The target was a bacterial Rieske 2Fe-2S domain-containing protein.

Target sequence: MGKSRENKRKPPREGRTITVGRAESVPVGRGATVKMKDGSEIALFNVGGQFHAIENFCPHKGYPIADSRLYGNIVECEHHGWRFDVRNGECYTKAGCSLERFDVAIEDGWIRITI

Starting minibinder sequence: RRLTSLERAKALTPGERRRNRALYARYFPGERPSPDTLILLPVPDGHPSFIFYDPRRDRISLFVAQ

A model of the two together, with the target as the first chain:
């Protein structure tokens, strides 16, 4: 592991599904940080009852985005106003700076994320 | 009628807060959440996740012990 601020980046891709909590814990219009034991993070958003997951690491300066303002499907990083579509990680502010998205499913009220 | 997870976190007694923090420390050694952070144990269905609510920042976190 490097000593950069990247230790809060996305978990390694393994092709496995994890259970991260109850859907009721993240109200509509809110984001939440998913933090794993290895220190990696995912940003999880509830948009109109639909859940979306992307990296919790803004590519500009590495700031988290999970608790940033959410306008419909768009999250805006509070530090420099970078905007991302939470459905697919597309960056509207700068080309080539998109975030990886992760599949999310709700099963019996449980939030499942494939990493 | 069930309270939301955030309402349950806000209703924790001081003893419950201490117990929840102690249990959390067993899963995430070395973590030191702020004193104001409220930690809710998962619903007793055997799933090892924790809900953090930081009222100063109005921030929700889901800590996964998998």
């Amino acid at each position: 592991m490097g000593k950069s601020r990247e230790n809060k980046r996305k978990p390694p891709r393994e092709g496995r599904t994890i259970t991260v909590g109850r859907a009721e814990s993240v109200p509509v219009g809110r984001g939440a940080t998913v933090k794993m034991k290895d220190g990696s993070e995912i940003a999880l958003f509830n948009v109109g009852g639909q859940f979306h997951a992307i990296e919790n690491f803004c590519p500009h300066k590495g700031y988290p985005i999970a608790d940033s303002r959410l306008y419909g499907n768009i999250v805006e990083c509070e530090h420099h106003g970078w905007r991302f579509d939470v459905r697919n990680g597309e960056c509207y502010t700068k080309a080539g700076c998109s975030l990886e998205r992760f599949d999310v499913a709700i099963e019996d009220g449980w939030i499942r994320i494939t990493i | 009628r069930r309270l939301t997870s955030l309402e349950r976190a806000k209703a924790l007694t001081p003893g419950e807060r201490r117990r929840n923090r102690a249990l959390y420390a067993r899963y995430f050694p070395g973590e030191r959440p702020s004193p104001d952070t409220l930690i809710l144990l998962p619903v007793p269905d055997g799933h090892p996740s924790f809900i953090f609510y930081d009222p100063r920042r109005d921030r929700i976190s889901l800590f996964v012990a998998q």

All structures and binding outcomes were predicted by a computational model that scored the interface, and none was measured.

## Candidate 1: positions 62 and 66

The first candidate had proline in place of Leu62 and asparagine in place of Gln66. Leu62, on the binder's third strand, had rested against target Val20 and Val34 and shared backbone hydrogen bonds with Thr33 and Lys35. Binder Gln66 had hydrogen-bonded to the target's Thr19 backbone.

Computed binding went down sharply, and no reliable complex emerged. Proline lacks an amide hydrogen and probably disrupted the strand pairing, although neither substitution was tested alone.

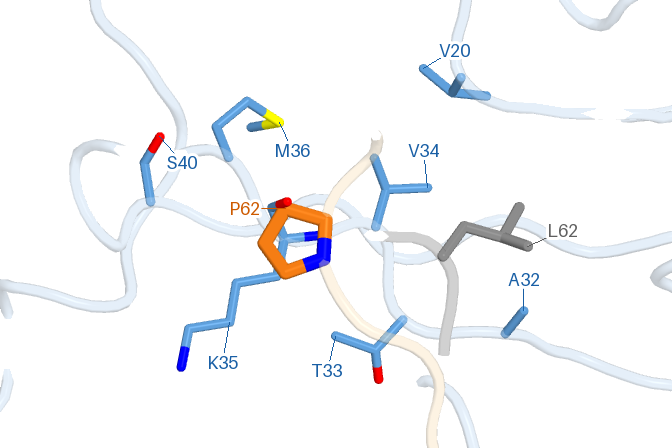
Proline (orange) in place of Leu62 (gray), laid onto the earlier pose, with target residues including Val20, Thr33, Val34 and Lys35 in blue. Here and below, any dashes link polar atoms that lie close in one sampled model; the text goes by what most predictions agree on, which may be fewer bonds.

## Candidate 2: position 60

Tyrosine was put in place of Ile60, a third-strand residue that touched target Arg30 and Ala32 and paired with the Thr33 backbone.

The substitution was predicted to be harmless but was not kept. Tyrosine preserved those contacts and reached target Pro27, while binder Ser5 lost its packing against target Ser25. The site apparently had room for a ring.

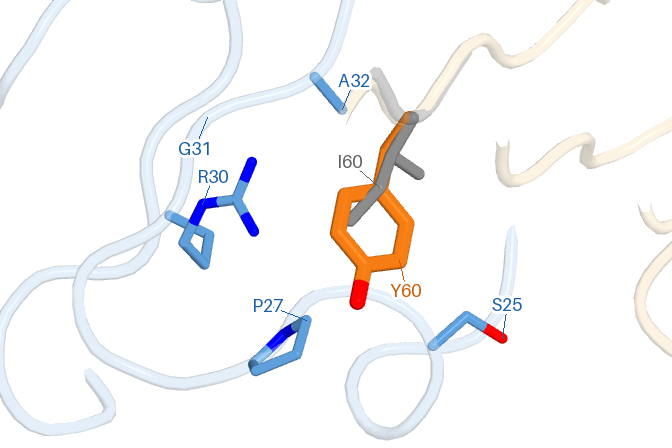
Tyrosine in place of Ile60, near target Pro27, Arg30 and Ala32.

## Candidate 3: positions 45 and 58

This candidate carried tyrosine in place of Asp45, a loop residue lying against target Trp110, and tryptophan in place of Asp58, which held target Arg30 from the third strand through a salt bridge and a backbone hydrogen bond.

It was inferior by the score and could not be placed with confidence. Losing the charge pair may have contributed, but the two effects could not be separated.

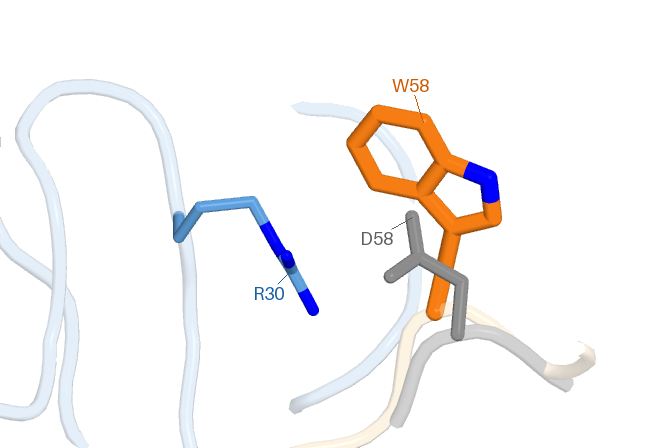
Tryptophan in place of Asp58, beside target Arg30.

## Candidate 4: positions 8 and 31

Lysine in place of Arg8 accompanied isoleucine in place of Glu31. Arg8, in the first helix, had no stable partner on the target, whereas the loop residue Glu31 formed a salt bridge with target Lys35.

Computed binding held level, and the starting design was retained. Lys8 grazed target Glu24, Ile31 made no lasting contact, and binder Ile60 lost touch with target Arg30. The Glu31 bridge seemed dispensable.

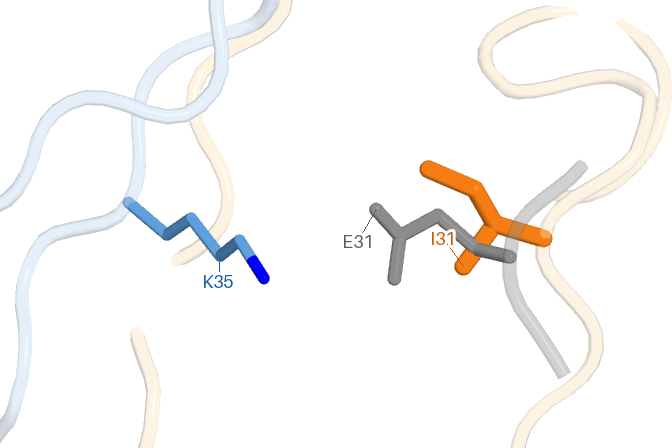
Isoleucine in place of Glu31, with target Lys35.

## Candidate 5: position 8

Lysine in place of the unengaged Arg8 was next examined alone.

The candidate was equivalent by the score and was set aside. Lys8 formed a salt bridge with target Glu24, while the bridge from binder Glu31 to target Lys35 disappeared. Such pairs may have added little because water competes for charged groups.

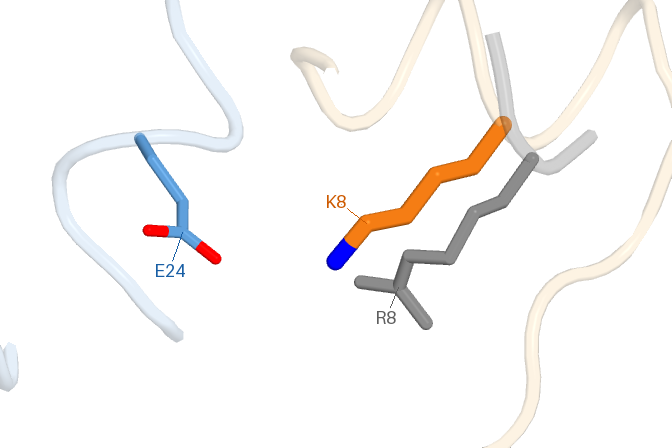
Lysine in place of Arg8, with target Glu24.

## Candidate 6: positions 42 and 47

The binder received leucine in place of Pro42 on its first strand and asparagine in place of His47 on its second. Pro42 had made no consistent contact, while His47 had leaned on target Thr19 and Trp110.

Computed binding went up, making this the best design so far. Asn47 left the interface, but Leu42 met target Trp110, binder Pro44 met target Thr19, and binder Asp45 formed a salt bridge with target Arg112. These gains plausibly outweighed the loss of binder Ile60's contact with target Arg30 and the approach of binder Arg2 to the like-charged target Arg22. Neither substitution could be credited alone.

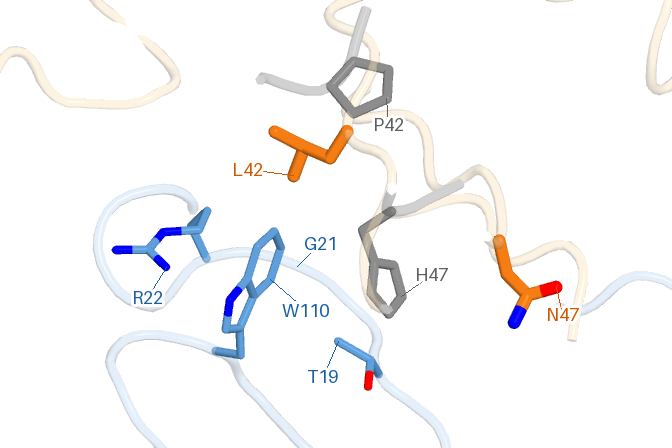
Leucine in place of Pro42 and asparagine in place of His47, near target Thr19 and Trp110.

## Candidate 7: positions 49 and 65

Alanine stood in place of Ser49, a second-strand residue hydrogen-bonded to the backbone of target Val20, and leucine in place of Ala65, a loop residue brushing target Lys37.

The pair was predicted to be harmless, and candidate 6 remained the best design so far. Both new residues only skimmed the same partners, suggesting that the serine's hydrogen bond was not essential.

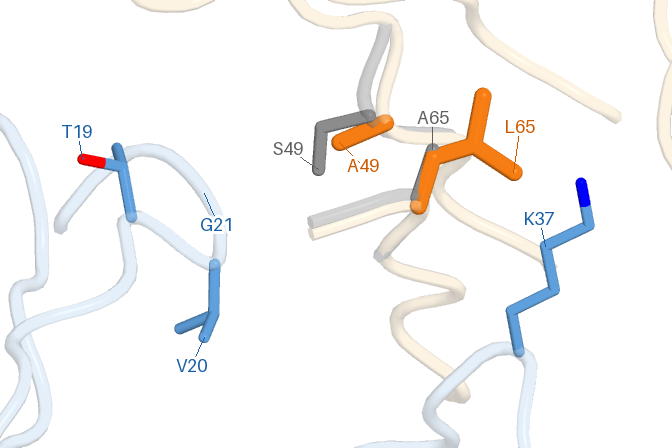
Alanine in place of Ser49 and leucine in place of Ala65, with target Val20 and Lys37.

## Candidate 8: positions 49 and 60

Glutamate in place of Ser49 was combined with arginine in place of Ile60. The serine had bonded to target Val20, and the isoleucine had contacted target Ala32 and the Thr33 backbone.

The result was far inferior by the score, with no dependable binding geometry. Either charge may have been costly to bury beside nonpolar target residues.

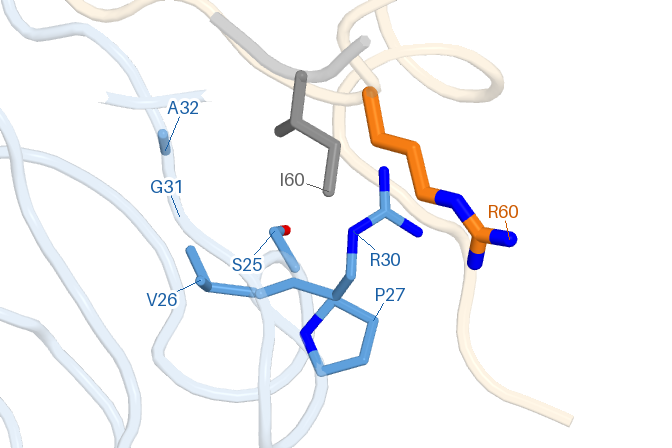
Arginine in place of Ile60, near target Pro27, Arg30 and Ala32.

## Candidate 9: positions 28 and 58

Histidine was introduced in place of Phe28, a loop residue lying against target Lys37, with asparagine in place of Asp58, the salt-bridge partner of target Arg30.

Computed binding went down. His28 made no stable contact, and Asn58 hydrogen-bonded to Arg30 without the charge pairing. Elsewhere, binder Ser5 gained a hydrogen bond to target Glu24, and binder Gln66 left target Ile18. The lost ring packing, the lost charge or both could have been responsible.

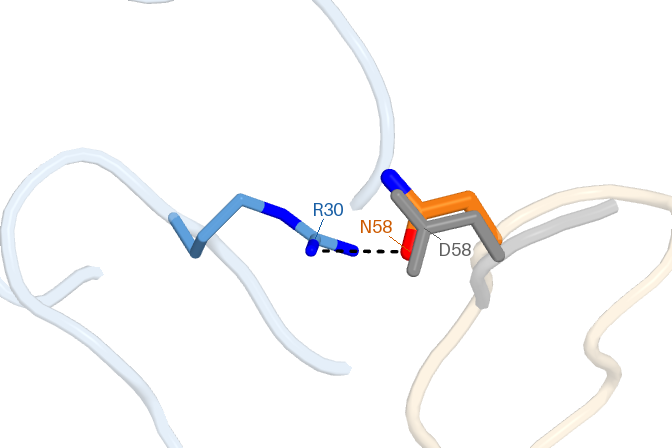
Asparagine in place of Asp58, beside target Arg30.

## Candidate 10: positions 59 and 64

The third strand took lysine in place of Arg59 and leucine in place of Val64. Arg59 had formed a salt bridge with target Asp67. Val64 had touched target Val20 and paired with the backbones of Lys35 and Lys37.

The combination was predicted to be harmful. Lys59 kept the bridge, and binder Asp45 gained a hydrogen bond to target Thr19. Leu64 additionally reached target Ile18, Val34 and Met36 but lost the Lys37 bond. The added contacts did not explain the decline, though leucine generally suits strands less well than valine.

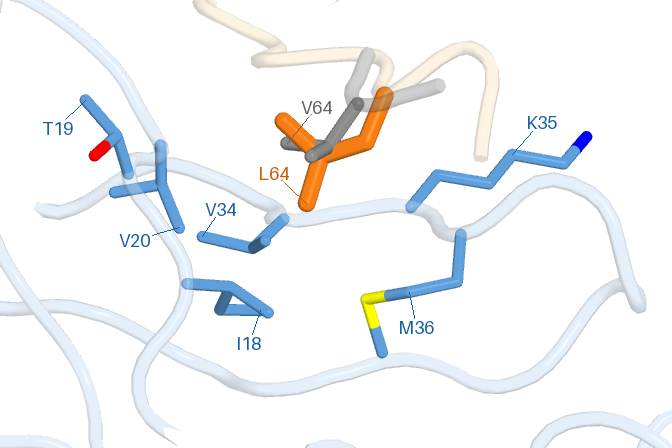
Leucine in place of Val64, among target Ile18, Val20, Val34 and Met36.

## Candidate 11: positions 64 and 65

Aspartate in place of Val64 was paired with glutamate in place of Ala65. The valine had sat against target Val20, and the alanine had lightly met target Lys37.

Computed binding went down steeply, leaving the binder's placement uncertain. An acid facing the target's hydrophobic patch was a likely cause, although the glutamate may have contributed.

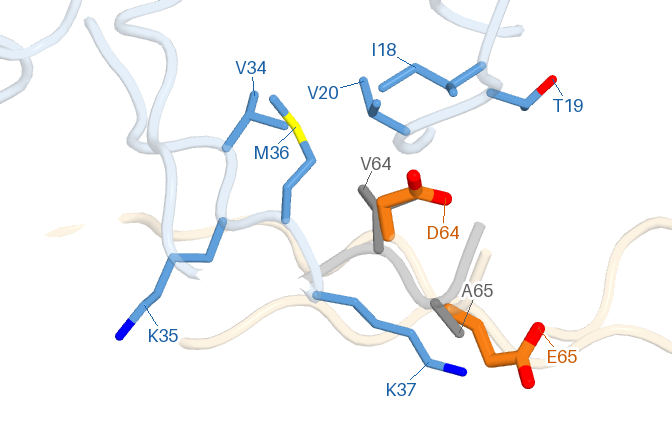
Aspartate in place of Val64 and glutamate in place of Ala65, near target Ile18, Val20 and Lys37.

## Candidate 12: positions 44 and 49

This candidate had alanine in place of Pro44, which contacted target Thr19 and Trp110 from the first strand, and valine in place of Ser49, which bonded to the target's Val20 backbone.

It was far superior by the score and became the best design so far. Ala44 kept both contacts, and Val49 packed against Val20. Valine plausibly suited this nonpolar surface, and removing proline may have regularized the strand, but their shares remained unresolved.

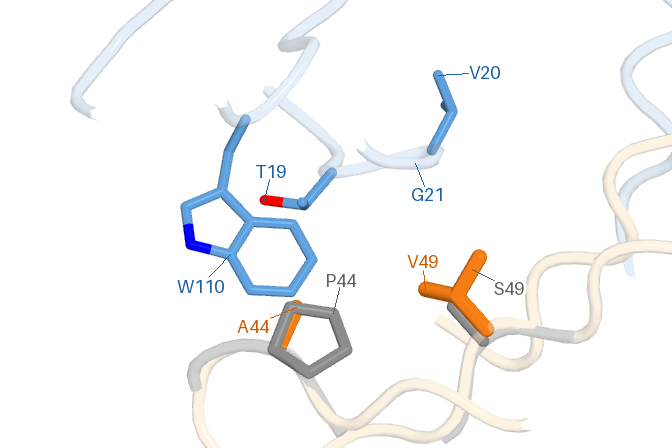
Alanine in place of Pro44 and valine in place of Ser49, with target Thr19, Val20 and Trp110.

## Candidate 13: positions 28 and 45

Two loops were altered, with tyrosine in place of Phe28 and asparagine in place of Asp45. Phe28 had rested on target Lys37, and Asp45 had paired with the charge of target Arg112.

Together they were predicted to be harmful. Each new residue kept only a glancing contact with its partner, so looser packing and the missing salt bridge were both possible causes.

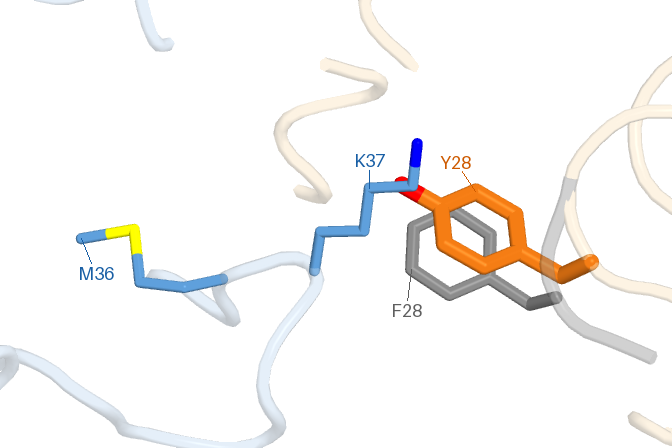
Tyrosine in place of Phe28, near target Met36 and Lys37.

## Candidate 14: position 52

Asparagine was put in place of Phe52, a second-strand residue without a persistent target contact.

Computed binding went up, and the substitution was carried forward. Asn52 also stayed off the target, while binder Leu42 lost a contact with target Arg22 and binder Val64 lost its backbone bond to target Lys37. The contacts did not explain the gain, which may have arisen within the binder's own fold.

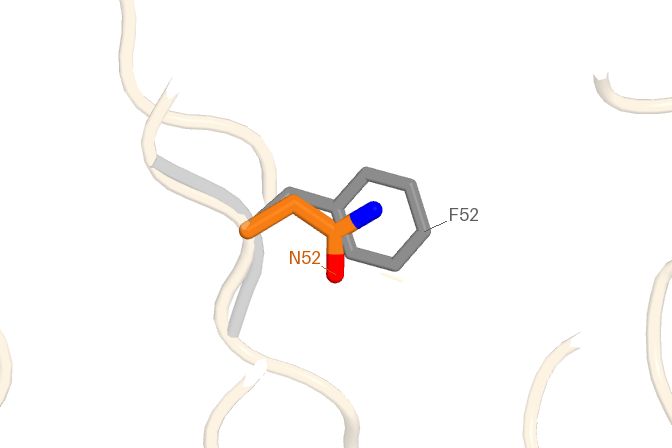
Asparagine in place of Phe52, with no target residue close enough to be drawn.

## Candidate 15: positions 28 and 31

Tyrosine in place of Phe28 was now combined with asparagine in place of Glu31. The original residues had packed against target Lys37 and formed a salt bridge with target Lys35, respectively.

The candidate was inferior by the score. Neither new residue held the target, although binder Leu42 regained target Arg22. Because Glu31 had earlier seemed dispensable, the tyrosine was the likelier cause.

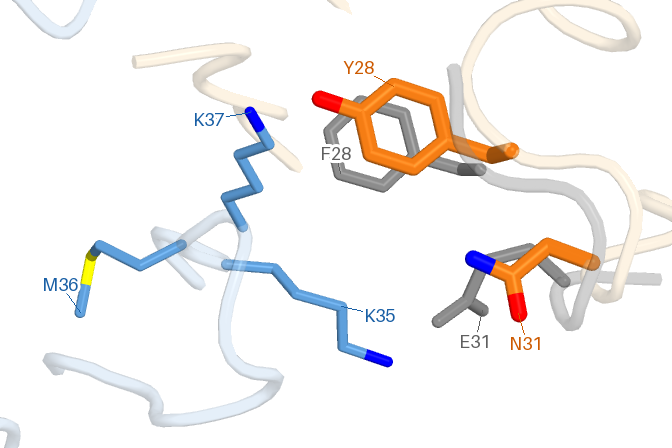
Tyrosine in place of Phe28 and asparagine in place of Glu31, with target Lys35 and Lys37.

## Candidate 16: positions 64 and 65

Tryptophan stood in place of Val64, which lay against target Val20, and isoleucine in place of Ala65, which grazed target Lys37.

Computed binding went down greatly. Trp64 kept its backbone bond to target Lys35 but left Val20 for Arg16, Ile18 and Met36, and Ile65 only brushed Lys37. Elsewhere, binder Ser5 lost a backbone bond to target Glu24, and several packing contacts shifted. Tryptophan was probably too bulky for the valine's site, though it was not tested alone.

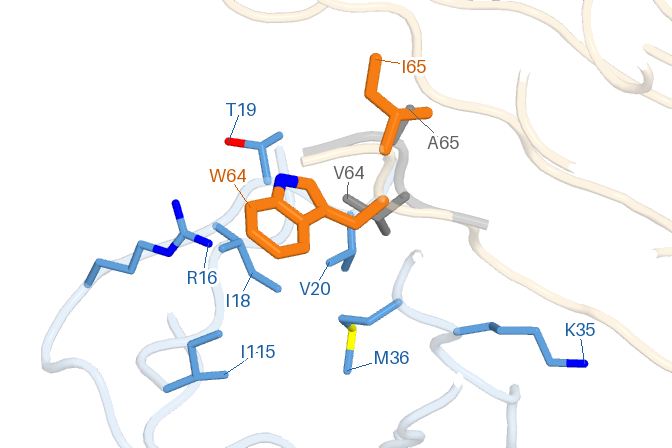
Tryptophan in place of Val64 and isoleucine in place of Ala65, near target Arg16, Ile18, Val20 and Met36.

## The resulting design

Candidate 14 was the best overall, far superior to the start by the score and with a confidently predicted interface. It carried leucine in place of Pro42, alanine in place of Pro44, asparagine in place of His47, valine in place of Ser49 and asparagine in place of Phe52.

Final sequence: RRLTSLERAKALTPGERRRNRALYARYFPGERPSPDTLILLLVADGNPVFINYDPRRDRISLFVAQ

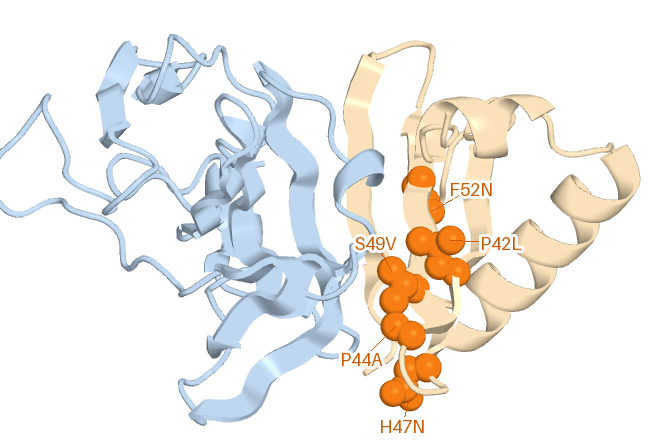
The final complex, with the target in pale blue, the binder in pale orange and the side chains that differ from the start as orange spheres.

The predictions favored a binder whose third strand paired with the backbone of target Thr33 and Lys35 through Ile60, Leu62 and Val64. Around this pairing they favored modest nonpolar side chains, with binder Val49, Leu62 and Val64 covering target Val20, and binder Leu42 and Ala44 meeting target Trp110. Position 60 also accepted tyrosine. At the margins, the preferred designs kept binder Phe28 against target Lys37, and the charges of binder Asp45, Asp58 and Arg59 opposite target Arg112, Arg30 and Asp67, respectively.

The changes to avoid, all inferred from paired substitutions, were proline at binder position 62, charge at 49, 60 or 64, anything larger than valine at 64, a more polar ring at 28, and removal of the acids at 45 and 58.